Side-chain requirements of a minibinder against a bacterial TatD related DNase family protein

An exposed β-strand poses two chemical problems for a binder. Its backbone amides and carbonyls need hydrogen-bond partners in the proper register, while the nonpolar side chains around it need to be covered without stranding nearby polar groups away from water. The site examined here, on a bacterial TatD related DNase family protein, presented such a strand beside a helix and several loops. All structures were computer models of the two proteins together, and all outcomes were predictions from those models rather than measurements.

Target sequence: MRIFDPHIHMTSRTTDDYEAMYAAGVRAVVEPAFWMGQPRTCAGSFIDYFDSLIGWERYRASQFGIAHNCTIALNPKEANDSRCRAVLEQIPRYLSKSGVVAVGEIGYDSMTPEETSVFQTQLEMAAEHGLPALVHTPHRDKLGARWPASSW

Starting minibinder, 72 residues: MVRVSGVHPYFRVLAAYVDPDGDLTFLVRLPSAKGVKRIARAERRDPRRWVVEIELKDGERIEIELVAEPAS

Modelled complex:
């Protein structure tokens, strides 16, 4: 195995990207469950996404000689939306599926109480299933960069 | 390679890296999640070094230093 990419998002990419990756020497990846920039508004949207990530994306990568693995979680960017938190009851059923290598990404984006609650819940899932957890934290400079451009 | 100062039984860091946005991501294995309440803060000291303060459910706070290895 020449190259392992431990953090990549392929859901919005084409098969041409997989061809280019293989030509560059990539043989395995981990794709964490991710926030897509547009809010998901119900548990069903997450369930369809998780099924696609575990099943379709793994199949698609295999057609190009790339071993695809993933992580499953409610991302911290989505933890403050109660419509998104509805998926937490469904996540444990995915954690024993083939290709799922960790609970993640979990953790913090804005350091809110809701983020803490979602983090604790999913950390417990990881411990219960014998999986590692993939934890995301915002760095201090990112929070400072949110100020208006006139303060740069 | 992850380097951790201060060993804690509830929080074993296996790997750390910086994502394209500059945020710290780290992989942990927990013997039990019961002891961890929250991450109280994460403070970036340089491009690949963080100090993470973890609050335990009993009110104790521990501080660990994470150094993310560059890809090579």
């Amino acid at each position: 195995m020449r190259i392992f990419d431990p953090h990549i998002h392929m859901t919005s990419r084409t098969t041409d990207d997989y061809e280019a990756m293989y030509a560059a020497g990539v043989r395995a990846v981990v794709e964490p469950a991710f926030w897509m920039g547009q809010p998901r508004t119900c548990a069903g949207s997450f369930i369809d996404y998780f099924d696609s990530l575990i099943g379709w994306e793994r199949y698609r990568a295999s057609q190009f000689g790339i071993a695809h693995n993933c992580t499953i979680a409610l991302n911290p960017k989505e933890a403050n939306d109660s419509r998104c938190r509805a998926v937490l009851e469904q996540i444990p059923r995915y954690l024993s599926k083939s290709g799922v290598v960790a609970v993640g990404e979990i953790g913090y984006d804005s350091m809110t109480p809701e983020e803490t609650s979602v983090f604790q819940t999913q950390l417990e899932m990881a411990a219960e299933h014998g999986l590692p957890a993939l934890v995301h934290t915002p760095h201090r400079d990112k929070l400072g960069a949110r100020w208006p451009a006139s303060s740069w | 390679m992850v380097r951790v100062s201060g060993v804690h039984p509830y929080f074993r860091v296996l790997a750390a890296y910086v994502d394209p946005d500059g945020d710290l991501t780290f992989l942990v294995r927990l013997p039990s999640a019961k002891g961890v309440k929250r991450i109280a803060r994460a403070e970036r000291r340089d491009p690949r070094r963080w100090v993470v303060e973890i609050e335990l459910k009993d009110g104790e706070r521990i501080e660990i230093e994470l150094v993310a290895e560059p890809a090579s």

In the starting model, binder L24, F26 and V28, in the third strand, paired through their backbones with target T137, V135 and A133. Binder I39, in the fourth strand, lay against target Y108, F119 and T137. Each round was compared with the parent sequence, the best design up to that point. Substitutions always refer to the binder.

1. L24T and A42L, in the third and fourth strands, were together predicted to diminish binding. In the parent sequence, binder L24 paired with the backbone of target T137, and binder A42 rested against the same residue. The variant could not be placed reliably on the target, so its contacts offered no explanation. Added polarity and bulk around one target residue may have been responsible.

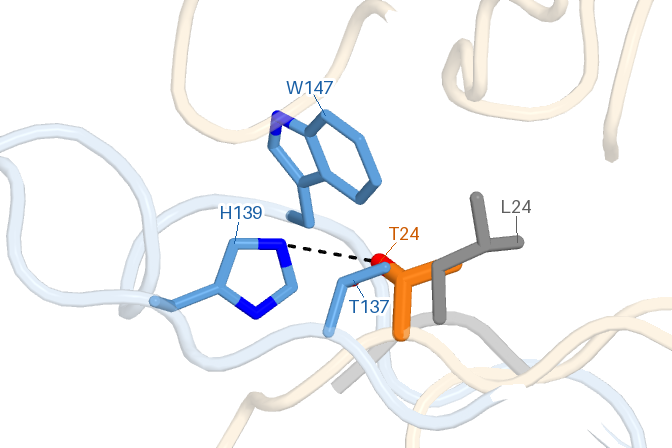
L24T beside target T137, H139 and W147, with the old side chain in gray, the new one in orange and target residues in blue. In every panel, a dashed line is a polar contact in that particular model; the text counts only contacts that most of the models share.

2. With A71L, in the C-terminal loop, predicted affinity rose. Alanine had made no persistent contact, whereas the longer leucine reached target H7, plausibly covering part of its ring. Binder Y17 gave up its hydrogen bond and packing with that histidine and settled against target P6. A71L was carried forward.

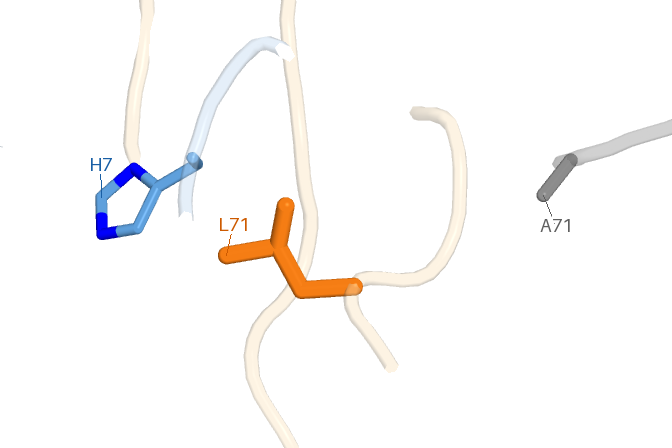
A71L near target H7, with the earlier binder superimposed on the new pose.

3. The fourth-strand pair K37T and I39W was expected to reduce affinity sharply. The backbone of binder K37 had hydrogen-bonded to target Q120, and binder I39 had fitted among target Y108, F119 and T137. No dependable arrangement emerged for the variant. An indole may be too large for the space isoleucine occupied, although the effect of K37T could not be separated.

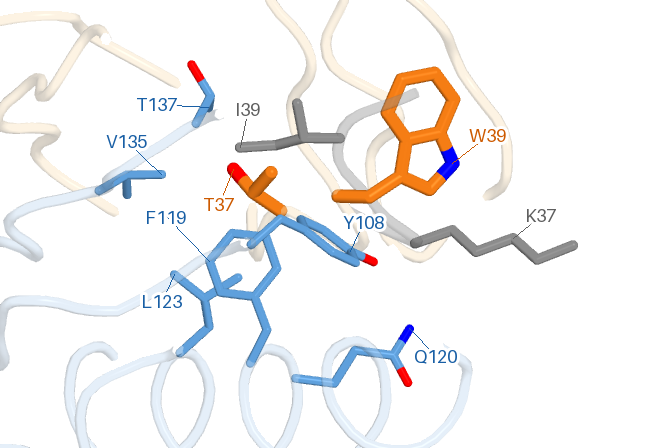
I39W and K37T among target Y108, F119, Q120 and T137.

4. D23P and F26I, both in the third strand, left the design far less likely to bind, by the model. Binder D23 had hydrogen-bonded to target H136 and the backbone of target H139, while binder F26 had paired with and covered target V135. The new complex was too uncertain to interpret. Proline lacks both the carboxylate and a backbone NH, and isoleucine lacks the ring, so either change could have contributed.

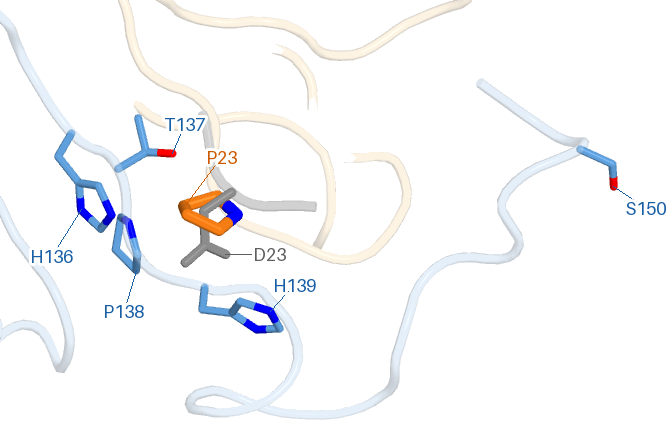
D23P beside target H136, T137, P138 and H139.

5. W50F in the fifth strand, with K57R in the following loop, was predicted to boost binding. The tryptophan had made no lasting contact, but in a shifted pose the phenylalanine nestled among target Y108, M111, T137 and P138. The smaller ring probably fitted this largely nonpolar patch more readily. Binder R57 only grazed target E124, and binder Y17 regained target H7. Both substitutions entered the parent sequence, their separate contributions unresolved.

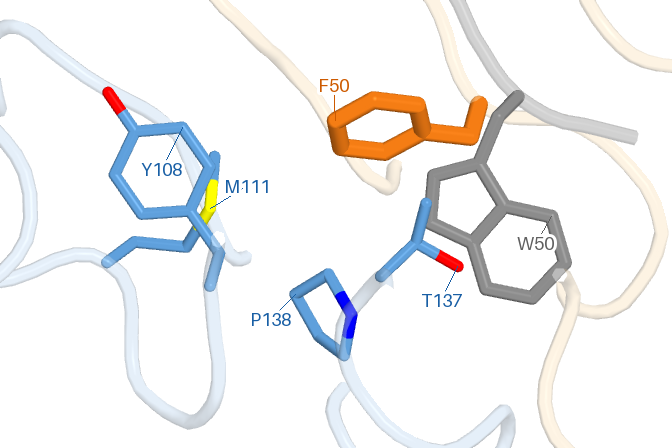
W50F among target Y108, M111, T137 and P138, with the earlier binder overlaid on the new pose.

6. Predicted affinity fell with P20T, in a loop, and R41I, in the fourth strand. Binder I41 met the aromatic rings of target Y108 and F119, but binder T20 lost the contact that proline had made with target H7. The binder also moved, and its I39 left target T116 and F119. The new hydrophobic contacts thus seemed to displace existing ones.

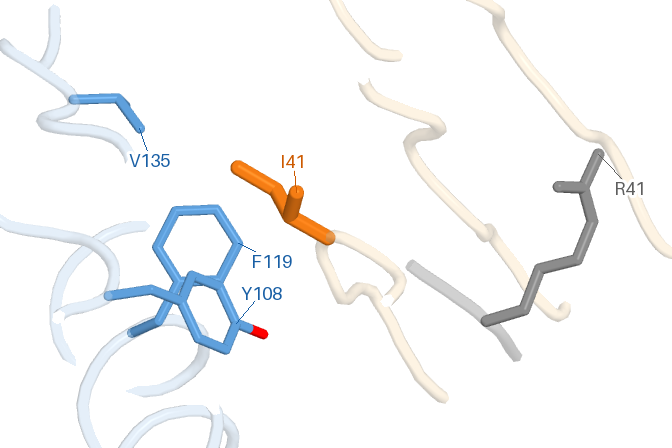
R41I near target Y108, F119 and V135.

7. A variant carrying L24V and F26I was far inferior by the score. Both third-strand residues kept their backbone pairing, and the valine reached target H139, but the isoleucine lacked the phenylalanine's contact with target T137. Binder A42 and R44 also lost backbone bonds to target W147 and G144, respectively. One or both of the original side chains may therefore have supported this second stretch of pairing.

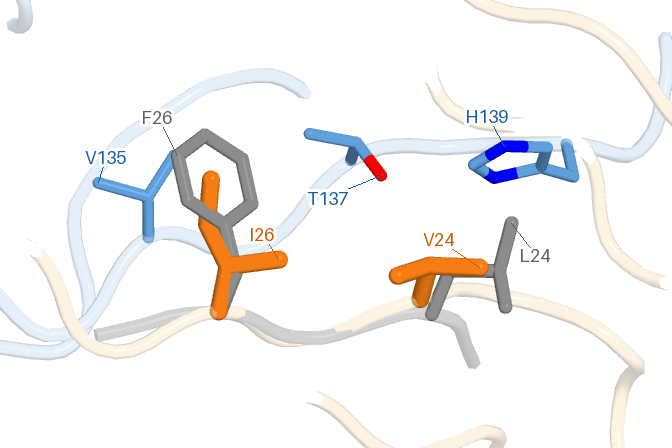
F26I and L24V alongside target V135, T137 and H139.

8. F26H alone was predicted to diminish binding greatly. Histidine preserved the backbone pairing with target V135 but lost the side-chain packing against target V135 and T137, and the fourth strand's bonds to target W147 and G144 again disappeared. This single substitution suggested that backbone pairing was insufficient here, and that a smaller, polar ring could not replace the phenyl group.

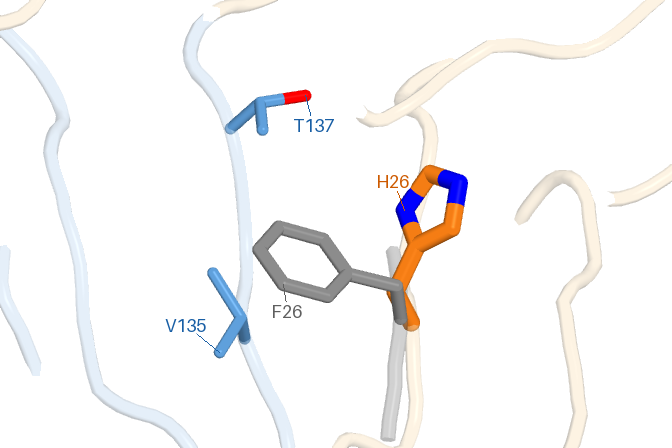
F26H next to target V135 and T137.

9. R29Y, in the third strand, and S32L, in the next loop, were expected to reduce affinity. Tyrosine spread over target G130, L131 and P132 but forfeited the arginine's hydrogen bond to the target G130 backbone. Leucine did not maintain the serine's contact with target A127. The added nonpolar surface apparently failed to repay these losses.

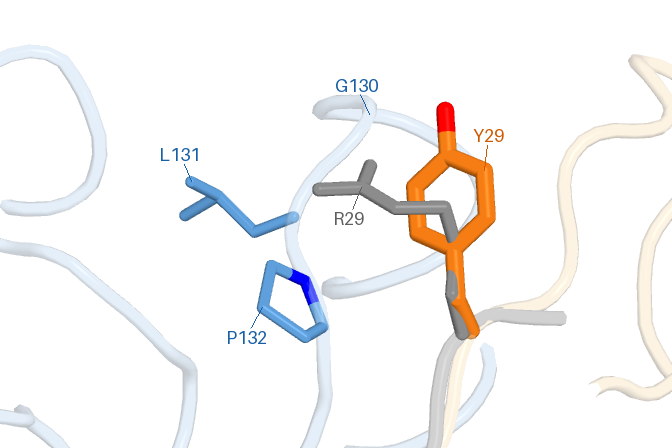
R29Y beside target G130, L131 and P132.

10. The model judged a design with L30F, in a loop, and R38N, in the fourth strand, less likely to bind. Phenylalanine sat more firmly on target L123 than leucine had, while asparagine only skimmed target Y108, T116 and F119. The pose changed, and binder Y17 lost target H7 and L134. A local gain on the helix may have been outweighed elsewhere.

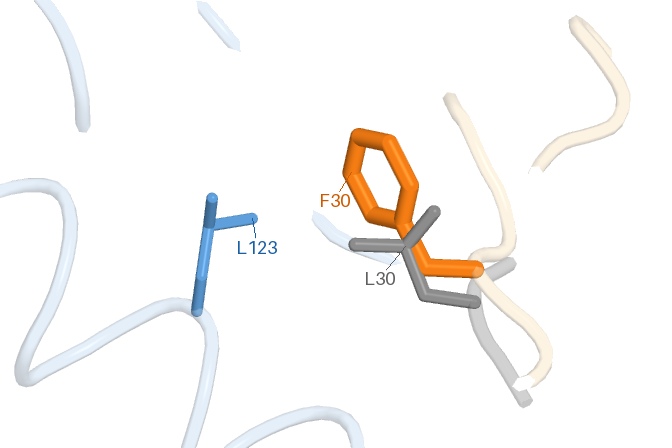
L30F against target L123.

11. R44A, in the fourth strand, and P47G, in the adjoining loop, were expected to enhance affinity. Alanine retained contact with target P138 and backbone pairing with target A145, though it lost the arginine's other interactions. Glycine left target L143 and lay loosely near target P138 and R140. Binder V36 gained contact with target E124, but the contacts did not readily explain the improvement; relief of crowding or loop strain was one possibility. Both substitutions were kept.

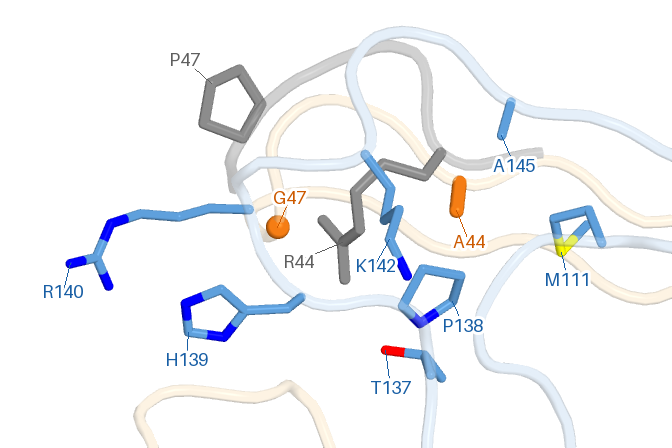
R44A and P47G near target P138, R140 and A145.

12. With F26L in the third strand and R38S in the fourth, predicted affinity fell steeply. Leucine kept the backbone bond to target V135, but its side chain lay on target T137 instead, and serine made only glancing contacts. As the binder shifted, its D23 lost hydrogen bonds to target H136 and H139. Hydrophobicity without the flat ring may have been inadequate at position 26, though R38S could have shared the responsibility.

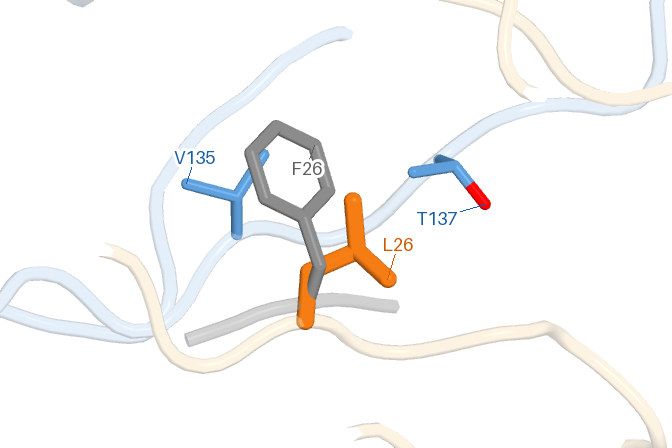
F26L beside target V135 and T137.

13. P31A, in a loop, and R45G, in the fourth strand, left predicted affinity essentially unchanged. Proline had only brushed target A127, and alanine made no stable contact. Arginine and glycine were equally marginal against target G144. Both positions appeared peripheral, and the parent sequence was retained.

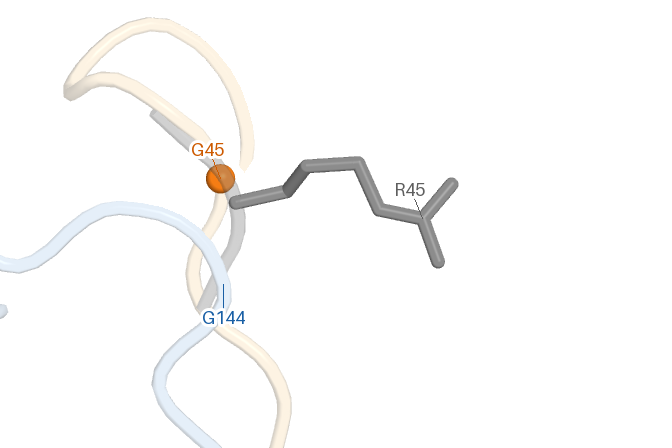
R45G near target G144.

14. R38S on its own was inferior by the score. Arginine had scarcely reached target Q120, and serine made similarly faint contact with target Y108, T116 and F119. Nevertheless, the binder repositioned, and its D23 and V36 lost packing with target H139 and E124, respectively, suggesting an indirect role for the arginine. The penalty was smaller than in round 12, implying that F26L had added a cost there.

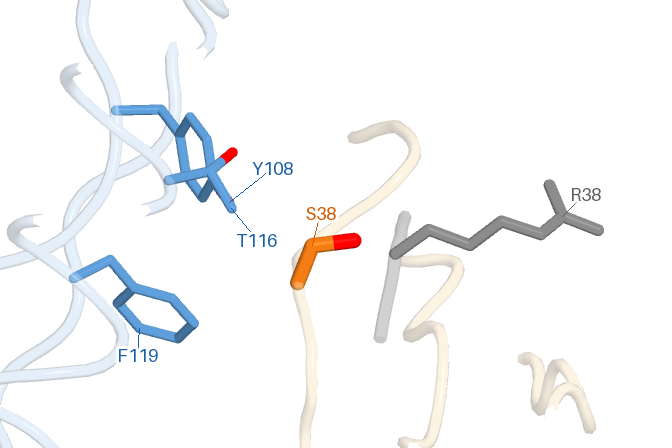
R38S near target Y108, T116 and F119, with the earlier binder superimposed on the new pose.

15. T25S, in the third strand, and D46S, in a loop, were predicted to diminish binding severely. Binder S25 hydrogen-bonded to target E105 but, lacking the threonine methyl group, no longer rested on target L134. Binder S46 lost the aspartate's contact with target L143, and the pose shifted. These small packing contacts may have mattered more than the new polar bond.

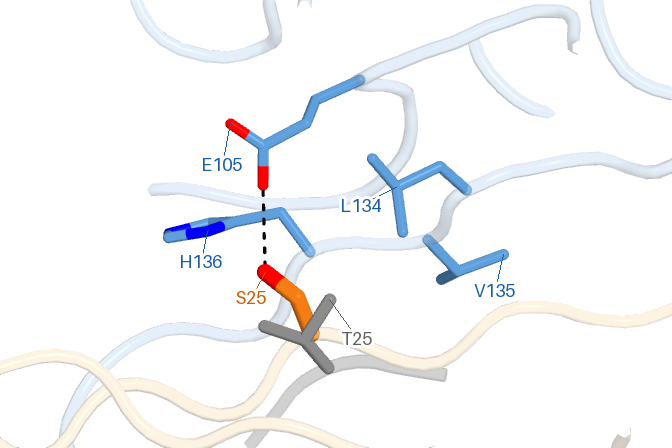
T25S among target E105, L134, V135 and H136.

16. Combining F26Y in the third strand with V36K in a loop made the design much less likely to bind, by the model. Tyrosine maintained the backbone pairing and covered target V135 and T137. Lysine, however, lost the valine's packing on target L123 and E124, and the salt bridge from binder R57 to target E124 disappeared. Placing a charge beside leucine or burying a hydroxyl could each have been costly.

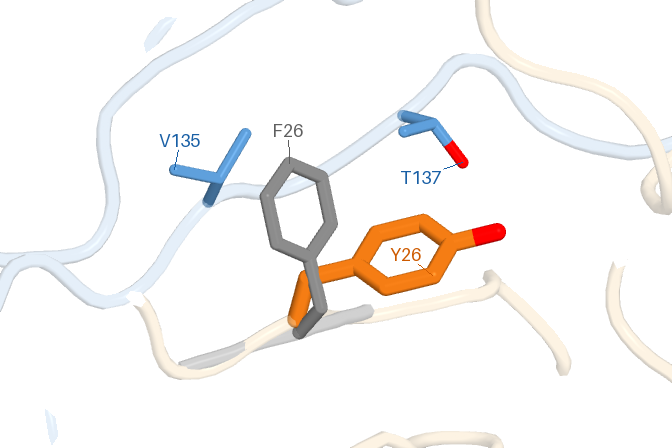
F26Y against target V135 and T137.

The best design arose in round 11 and carried R44A, P47G, W50F, K57R and A71L. Its predicted affinity was far above that of the starting design, and its interface was modelled with confidence.

Final sequence: MVRVSGVHPYFRVLAAYVDPDGDLTFLVRLPSAKGVKRIARAEARDGRRFVVEIELRDGERIEIELVAEPLS

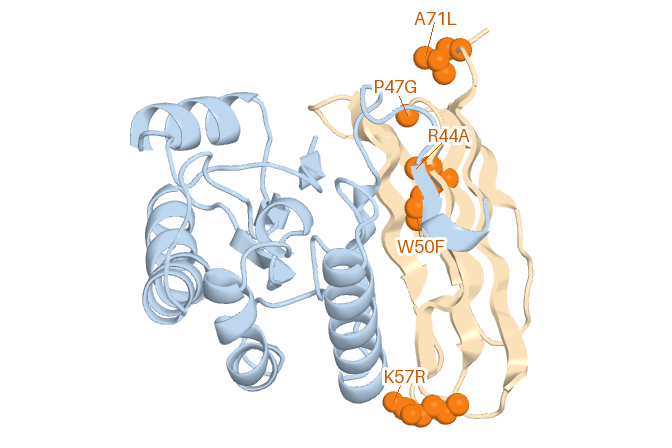
The final complex, with the target in pale blue, the binder in pale orange and side chains that differ from the start as orange spheres.

The predictions favored a binder that paired with two stretches of target backbone: binder L24, F26 and V28 with target T137, V135 and A133, and binder A42 and A44 with target W147 and A145. Phenylalanine at binder position 26 was the clearest side-chain preference, since every variant replacing it fared far worse, although only histidine was tested alone. Nearby, the favored binder used aspartate at 23 to hydrogen-bond with target H136 and H139, threonine at 25 and leucine at 27 to cover target L134, and arginine at 29 to reach the target G130 backbone.

Around this core, the predictions favored compact nonpolar side chains at binder positions 36 and 39 against the target helix, and arginine over serine at 38. Paired substitutions supported phenylalanine at 50 against target Y108 and T137, arginine at 57 near target E124, and small residues at 44 and 47. Leucine at 71 was also favored, though its contact did not persist in the final model. The changes to avoid, mostly inferred from pairs, were proline or trimmed side chains in the third strand, a bulky ring at 39, a charge at 36, and new hydrophobic contacts gained at the expense of established ones.